The target is a toxin from an unclassified Treponema.

Target sequence: MNEEQSIRDYLIKVKKALKNPKNVYFVPRTKNTRELVALGLSVADVMRIILRLEPRDYYAGPEKVRDGTPGAVMIFHRPYGSMILYIKLVLLIVDGVERVKILSFHEEGQHE

Starting minibinder sequence: MTLRELIEKIERGELLSDEELDLYMLAMAFLHATGYPGFDAEFLSAGAAEYEEEDEELYELYRSMSEEDFDEYLRRYEERR

The predicted pose of the binder on its target:
């Protein structure tokens, strides 16, 4: 209950933030951009995949945000066809508003 | 679509097409890199240490652009689709 419920609560907040694109930033790191092209995915596809995350997809976290902003980093491994997606999210609380940055979205094991 | 038009659409809470979401992510990177006044600076800077070092070349490119340069960049992006 504690650990699974904690992950479930995190995902509820992430999914709430994803309802409004102004609360979401898909970070344009080279590895993220290349992976979207390779998979033929749009940013909208990425958001739809994240909306389907479940506690069983949990891999690591929570970790504190390095600059001290309230929130948490979590990593998920999500099956996608024949591959496993590595999804790294930062939940941030900015002026009482839950916001999300998508730090990593790529095939597991492809990029460090 | 211009940067200002895109920002206004987001602030009104309108639905974005898949193409507009892609444009928005380009715009967010530009707004962050340039320190665009009045647009959600606290969100753009929060947690930036988690990724900022890896994006430095992109941010240098955007910092070299005027808003007008970026509007042209967005137009070219739309035309390639």
């Amino acid at each position: 209950m504690n650990e699974e419920q904690s992950i479930r609560d995190y995902l509820i907040k992430v999914k709430k933030a994803l309802k409004n694109p102004k609360n979401v930033y898909f970070v344009p790191r080279t590895k993220n951009t290349r992976e979207l092209v390779a998979l033929g995915l749009s940013v909208a596809d990425v958001m739809r995949i994240i909306l389907r995350l479940e506690p069983r997809d949990y891999y690591a976290g929570p970790e504190k945000v390095r600059d001290g902003t309230p929130g948490a980093v979590m990593i998920f491994h999500r099956p996608y066809g024949s591959m496993i997606l590595y999804i790294k999210l930062v939940l941030l609380i900015v002026d009482g508003v839950e916001r999300v940055k998508i730090l990593s979205f790529h095939e597991e094991g492809q990029h460090e | 679509m211009t940067l200002r038009e895109l920002i206004e659409k987001i602030e009104r809470g309108e639905l974005l097409s898949d193409e507009e979401l892609d444009l928005y992510m380009l715009a967010m990177a530009f707004l962050h890199a340039t320190g665009y006044p009045g647009f959600d600076a606290e969100f753009l800077s929060a947690g930036a240490a988690e990724y900022e070092e890896e994006d430095e070349e992109l941010y240098e490119l955007y910092r070299s652009m005027s808003e007008e340069d970026f509007d042209e960049y967005l137009r070219r992006y739309e035309e390639r689709r």

All structures and effects described here are a structural model's predictions, plausible but untested by experiment.

Q: What happens when the starting binder, the initial reference, receives M25->F, M28->Q, A29->V and S45->A?

A: Predicted binding is stronger, and this mutant becomes the reference. Binder F25 still rests on target V43, trading Y25 and F26 for V24 and M47. Q28 stays against target Y25 and adds a hydrogen bond to the V24 backbone, while V29 reaches target Y25 as well as P28. Position 45 remains peripheral. These helix residues plausibly fit the largely nonpolar patch better, though no single mutation can be credited.

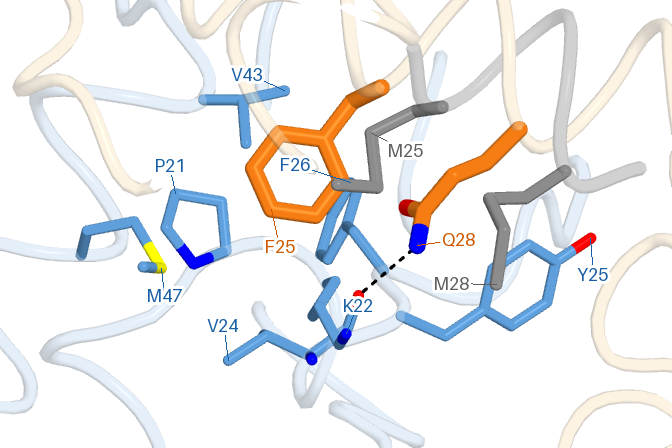
M25->F and M28->Q by target V24, Y25, V43 and M47, with old side chains gray, new ones orange and target residues blue. Here and below, any dashes link polar atoms that lie close in one sampled model; some don't hold up in repeat predictions, and the text doesn't count them.

Q: How does the new reference respond to I10->A, E11->Q, L44->Y and E53->I?

A: The mutant is expected to be a much weaker binder. The model cannot place it reliably, so its contacts are unknown. In the reference, I10 lies against target P21 and K22, L44 against target Y25, and E53 pairs backbones with target T30. Shrinking I10 or enlarging L44 could spoil that fit.

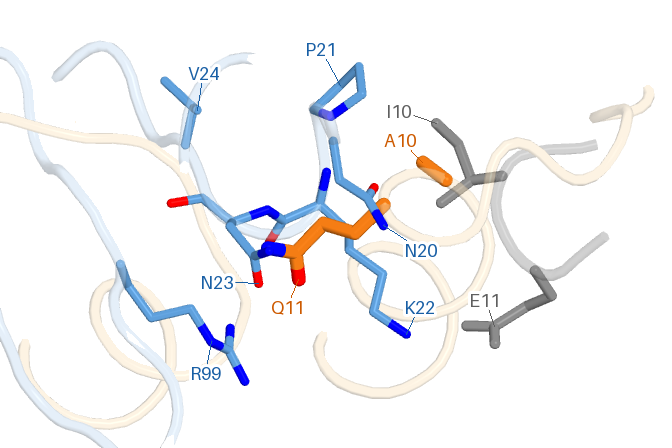
I10->A and E11->Q, overlaid on the reference pose near target P21 and K22.

Q: What about L15->E, Y24->F, A49->D and E52->D?

A: Together they are computed to be favorable and are carried forward. Binder D49 and D52 keep their backbone hydrogen bonds to target R66 and R29, but D49 now also leans on R66, and D52 forms a salt bridge with R29. Binder E53 gains one with target K31. F24 covers target P21 and K22 as tyrosine did, and E15 makes no lasting contact. Better pairing of the acidic loop with a basic surface is a likely contributor.

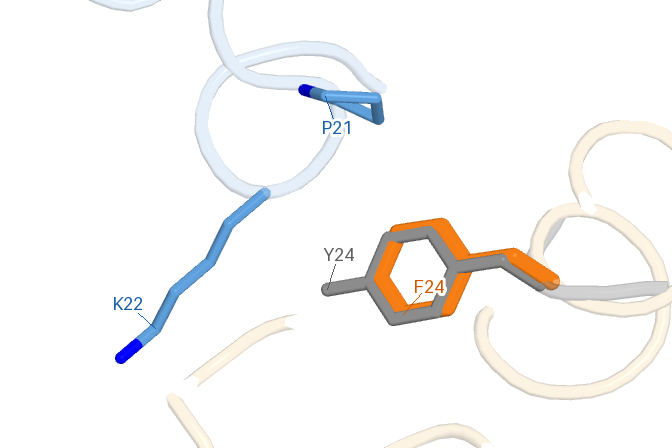
Y24->F beside target P21 and K22.

Q: What does V29->M do?

A: It is predicted to destabilize the complex, so valine stays. Methionine touches target P28 but loses Y25, and binder D49 and E50 lose backbone-mediated hydrogen bonds to target R66. Compact valine seems to suit this spot on the helix better.

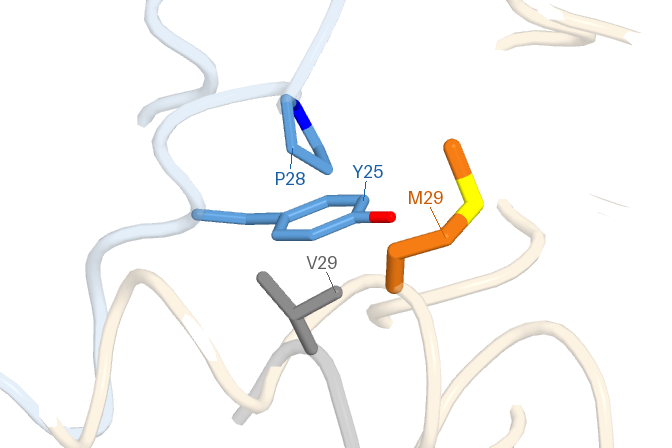
V29->M beside target Y25 and P28.

Q: And Y62->F?

A: Predicted binding is about the same, and the reference is unchanged. Neither ring has a steady contact with the target. Elsewhere, binder D52 loses its bonds to target R29 while D55 gains bonds to target T30, perhaps an even trade.

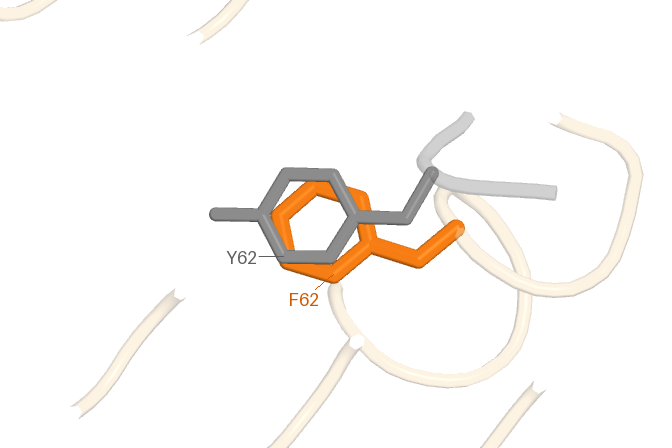
Y62->F, with no target residue close enough to draw.

Q: How do D18->F, L21->M, E50->D and L58->M fare?

A: Predicted binding is weaker. Binder F18 gives up a salt bridge with target R48, and M21 loses target A44 and M47. The shorter D50 keeps its salt bridge to target R66 but loses the backbone hydrogen bond there and the packing on V65 and V73. M58 settles against target P28, apparently too little to compensate.

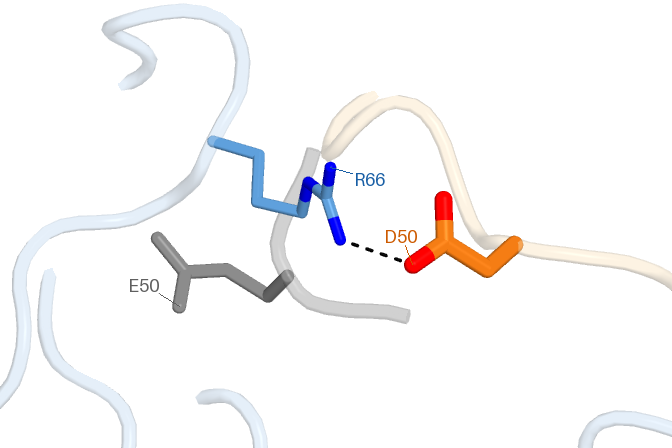
E50->D by target R66, with the old binder overlaid on the new pose.

Q: What follows from L16->A, D22->E, D49->N and E53->Q?

A: This combination is computed to be unfavorable. Binder D22 hydrogen-bonds to the backbone of target V43, whereas the longer E22 only grazes S42. N49 stops packing against target R66, and Q53 loses the bonds to target T30 and K31. A16 gives up only a faint contact. The lost polar interactions may account for the decline.

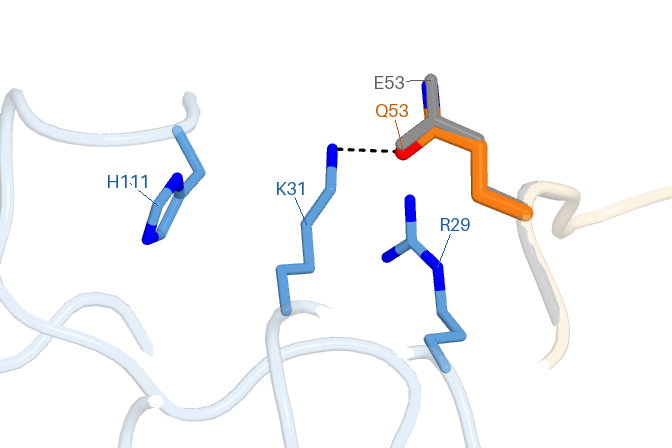
E53->Q near target R29, K31 and H111.

Q: What is the effect of F24->M, F25->Q, Q28->M and E53->D?

A: The mutant is expected to bind more weakly. Binder M24 scarcely reaches target P21 and leaves K22. M28 cannot hydrogen-bond through its side chain to the target V24 backbone, although Q25 now bonds to both V24 and F26. D53 takes over the salt bridge to target R29 from D52. Losing both aromatic rings may cost more than the new bonds return.

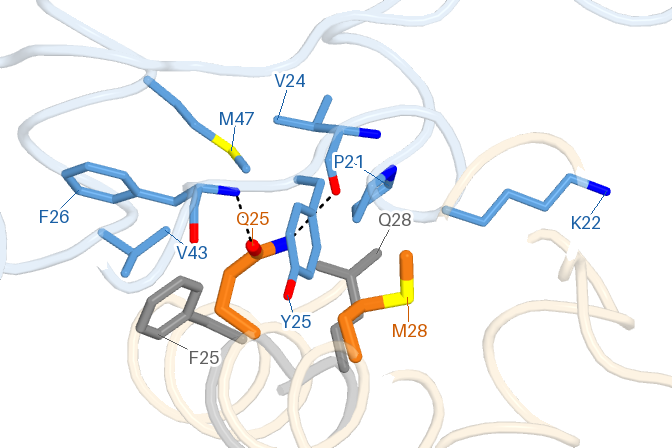
F25->Q and Q28->M near target V24, Y25, F26 and V43.

Q: What about D69->E alone?

A: Predicted binding is weaker. Neither residue holds a contact with the target, so the interface offers no explanation.

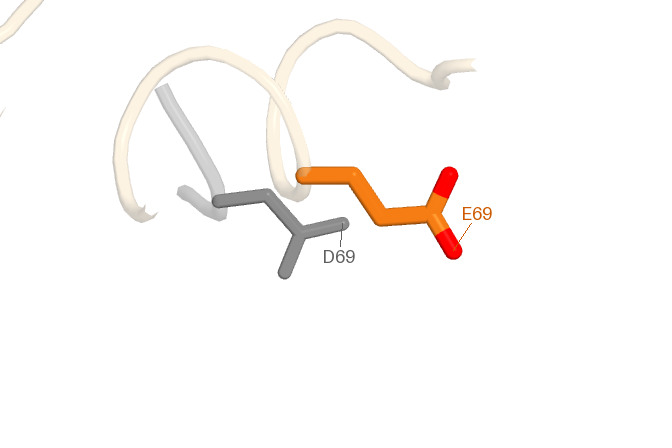
D69->E, with no target residue within drawing range.

Q: What comes of F24->D, A46->L, G47->L and A48->G?

A: They are predicted to destabilize the complex severely, and no trustworthy pose emerges. In the reference, F24 covers target P21 and K22, while the backbones of A46 and G47 bond to target K101 and D67. A charge in place of the ring, or bulk in this loop, could be responsible.

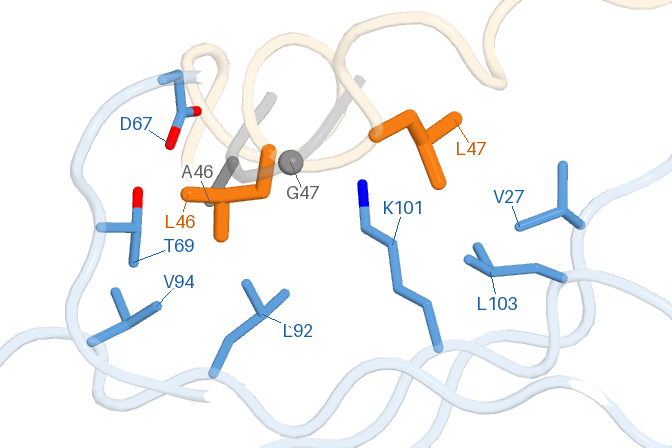
A46->L and G47->L, overlaid on the reference pose near target D67 and K101.

Q: How does the binder take F24->M, A46->K, E50->D and E53->D?

A: The result is computed to be unfavorable. Binder M24 loses target K22, and D50 retains only its salt bridge with target R66. K46 preserves the backbone bond to target K101, and D53 switches from target K31 to R29. Binder Y51 also loses its contact with target V27 and its hydrogen bond to K101, suggesting a less well seated loop.

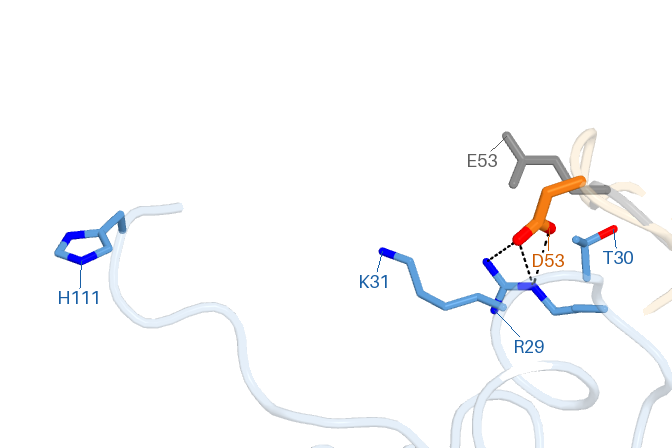
E53->D near target R29, T30 and K31.

Q: And V29->A, F30->Y, E50->Y and E54->D?

A: A weaker binder is expected. A29 is apparently too small to reach target Y25. Binder Y50 finds target R29, R66 and L103 but abandons V65 and V73, and its neighbor Y51 loses the hydrogen bond to target K101. D54 rests on target T30, and Y30 stays off the interface. The causes cannot be separated.

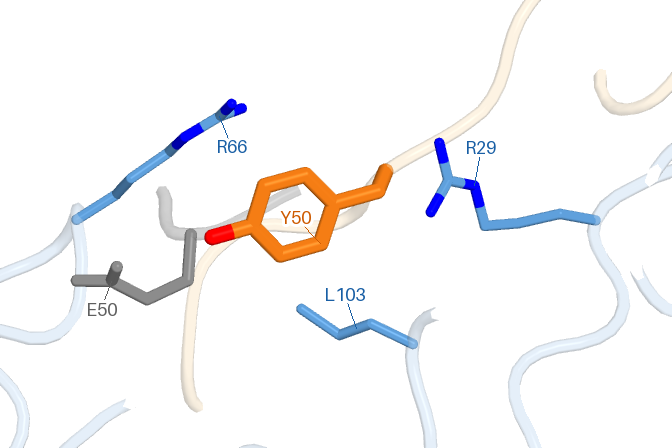
E50->Y near target R29, R66 and L103, with the old binder overlaid on the new pose.

Q: What does L31->A do?

A: It is predicted to stabilize the complex, and the mutant becomes the reference. Neither residue steadily touches the target, and the only new neighbors, binder D40 and target D95, are both negative. The contacts do not explain the gain.

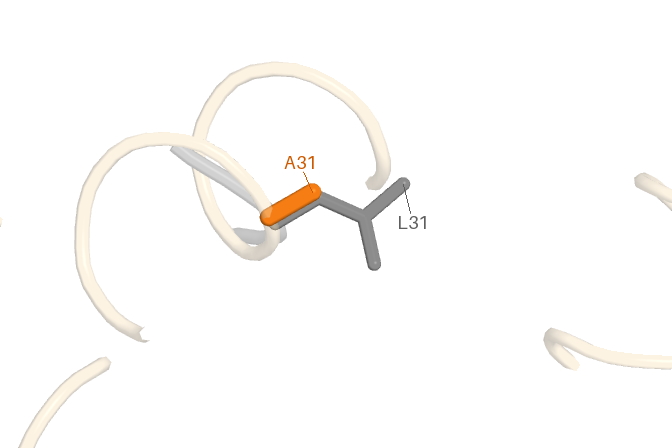
L31->A, with no target residue near enough to show.

Q: What about A45->V?

A: Predicted binding is much weaker. Both residues merely brush target K101, but binder D49 loses packing on target R66, and E50 on V73. These modest changes hardly explain so large a drop. Possibly a branched side chain fits poorly at the end of this short helix and disturbs the following loop.

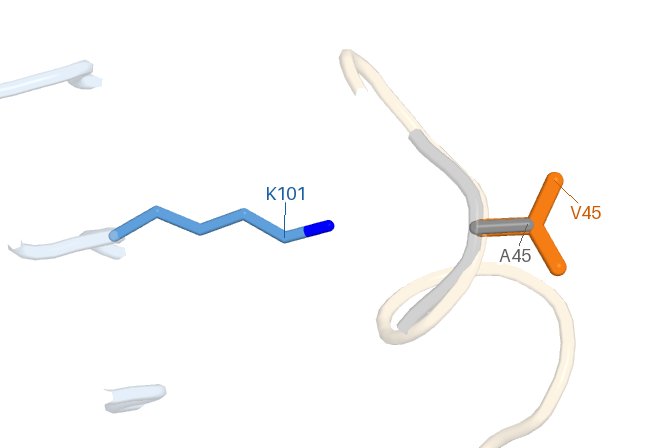
A45->V beside target K101.

Q: What happens with D18->S, F24->W, F25->V and G47->E?

A: The set is computed to be strongly unfavorable. The binder shifts on the target. S18 swaps the salt bridge with target R48 for a hydrogen bond to S42, and the smaller V25 keeps target V43 but loses V24 and M47. E47 loses glycine's backbone bond to target D67, whose charge may repel it. W24 still covers target P21 and K22 and adds a hydrogen bond, apparently without offsetting these losses.

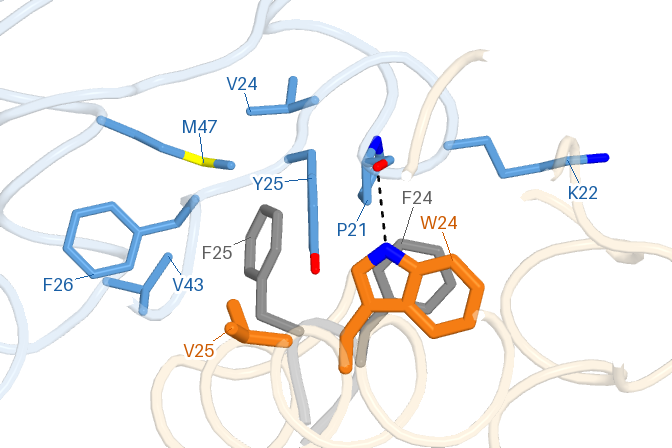
F25->V and F24->W near target P21, K22, V24, V43 and M47.

Q: How do F24->E, F25->I, V29->R and D52->Y fare?

A: This mutant is expected to be a far weaker binder. E24 loses target K22, and I25 trades target V24 and M47 for F26. Binder R29 keeps valine's contacts and bonds to the target F26 backbone, but Y52 loses the salt bridge and hydrogen bond to target R29. Reduced aromatic packing and the lost charge pair are plausible causes.

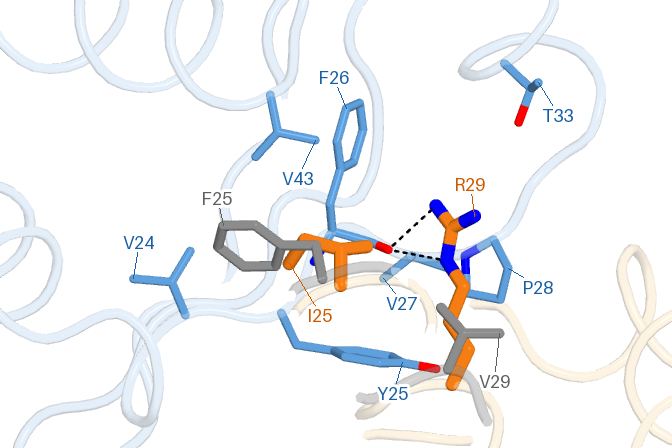
F25->I and V29->R near target Y25, F26, P28 and V43.

Q: What is the effect of Y51->D?

A: It is predicted to destabilize the complex. The tyrosine lies across target V27, R29, K101 and L103 and hydrogen-bonds to K101. Aspartate keeps L103 and forms a salt bridge with R29, but loses V27 and K101, and binder D52 and E53 lose backbone bonds. A broad ring seems more valuable here than another charge.

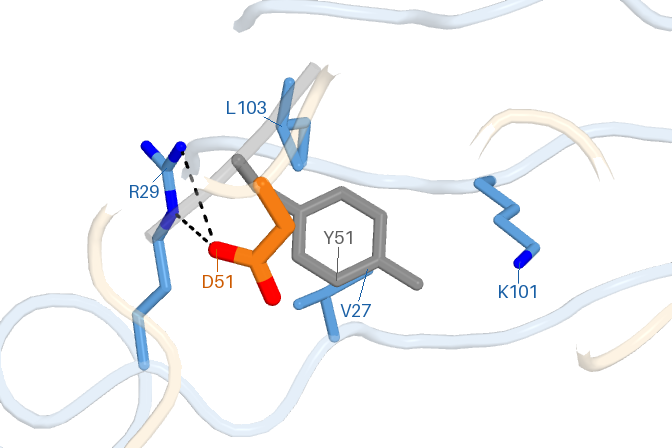
Y51->D among target V27, R29, K101 and L103.

Q: And E50->Q?

A: Predicted binding is essentially unchanged, and the reference stays. Glutamine loses the salt bridge to target R66 but keeps the bond to its backbone and the packing on V65, R66 and V73, adding L103. Reach and hydrogen bonding therefore appear to matter more than charge.

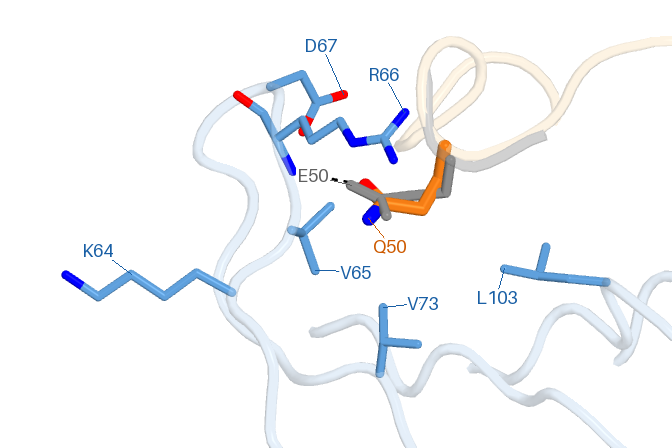
E50->Q among target V65, R66, V73 and L103.

Q: What follows from Q28->K, E50->D, Y51->D and M65->F?

A: Predicted binding is weaker. Binder K28 keeps glutamine's contacts and adds a bond to the target P21 backbone, while F65 stays clear of the target. D50 pairs with target K88 but loses V65 and V73. D51 loses the ring's packing, sits near the like-charged target E112 and replaces D52 as the partner of target R29. The loop again seems to suffer, consistent with Y51->D alone.

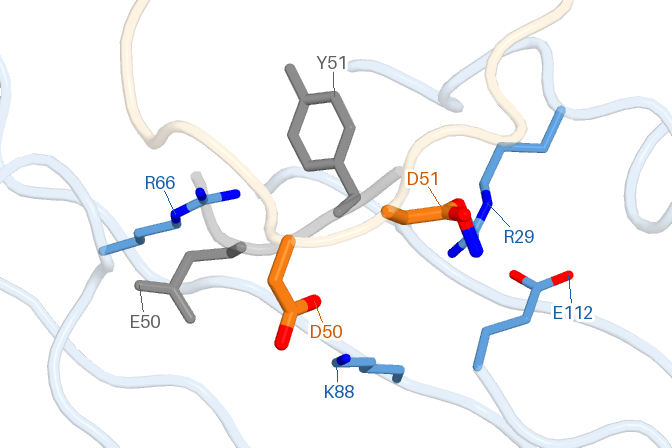
E50->D and Y51->D near target R29, R66, K88 and E112, with the old binder overlaid on the new pose.

The best design overall is the L31->A mutant, which also carries L15->E, Y24->F, M25->F, M28->Q, A29->V, S45->A, A49->D and E52->D. Its predicted binding is much stronger than that of the starting binder, and its interface is modelled with confidence.

Final sequence: MTLRELIEKIERGEELSDEELDLFFLAQVFAHATGYPGFDAEFLAAGADEYDEEDEELYELYRSMSEEDFDEYLRRYEERR

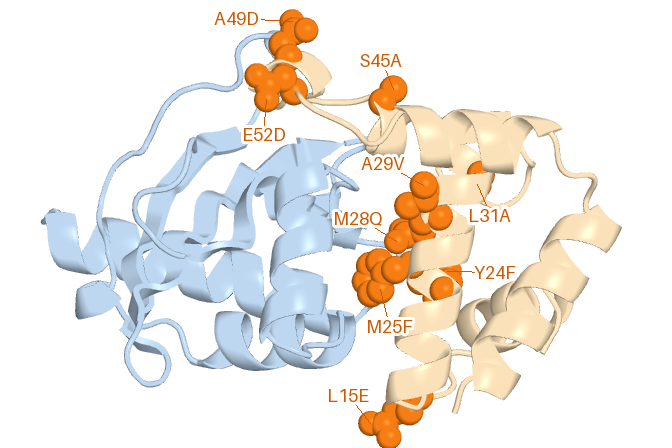
The final complex, with the target pale blue, the binder pale orange and side chains that differ from the start as orange spheres.

Against this target, the predictions favor a helix that covers the patch around target P21, Y25, P28 and V43. Its preferred residues are phenylalanines at 24 and 25, leucine at 21, a hydrogen-bond donor such as glutamine at 28 and compact valine at 29, with I10 alongside. Binder D18 pairs with target R48, and D22 bonds to the V43 backbone. Many of these preferences rest on combined mutations.

Binder F43, never mutated, nestles among target Y25, L92, V100 and K101, and the backbone from 43 to 47 bonds to target K101 and D67. The model favors alanine over valine at 45. In the following loop it favors aspartates at 49 and 52 near target R66 and R29, glutamate or glutamine at 50, and tyrosine at 51. Away from the interface, A31 and D69 are preferred for unclear reasons.

The predictions argue against branching at 45, methionine at 29 and aspartate at 51. Less directly, they discourage shortening residue 50, replacing G47 or removing the rings at 24 and 25.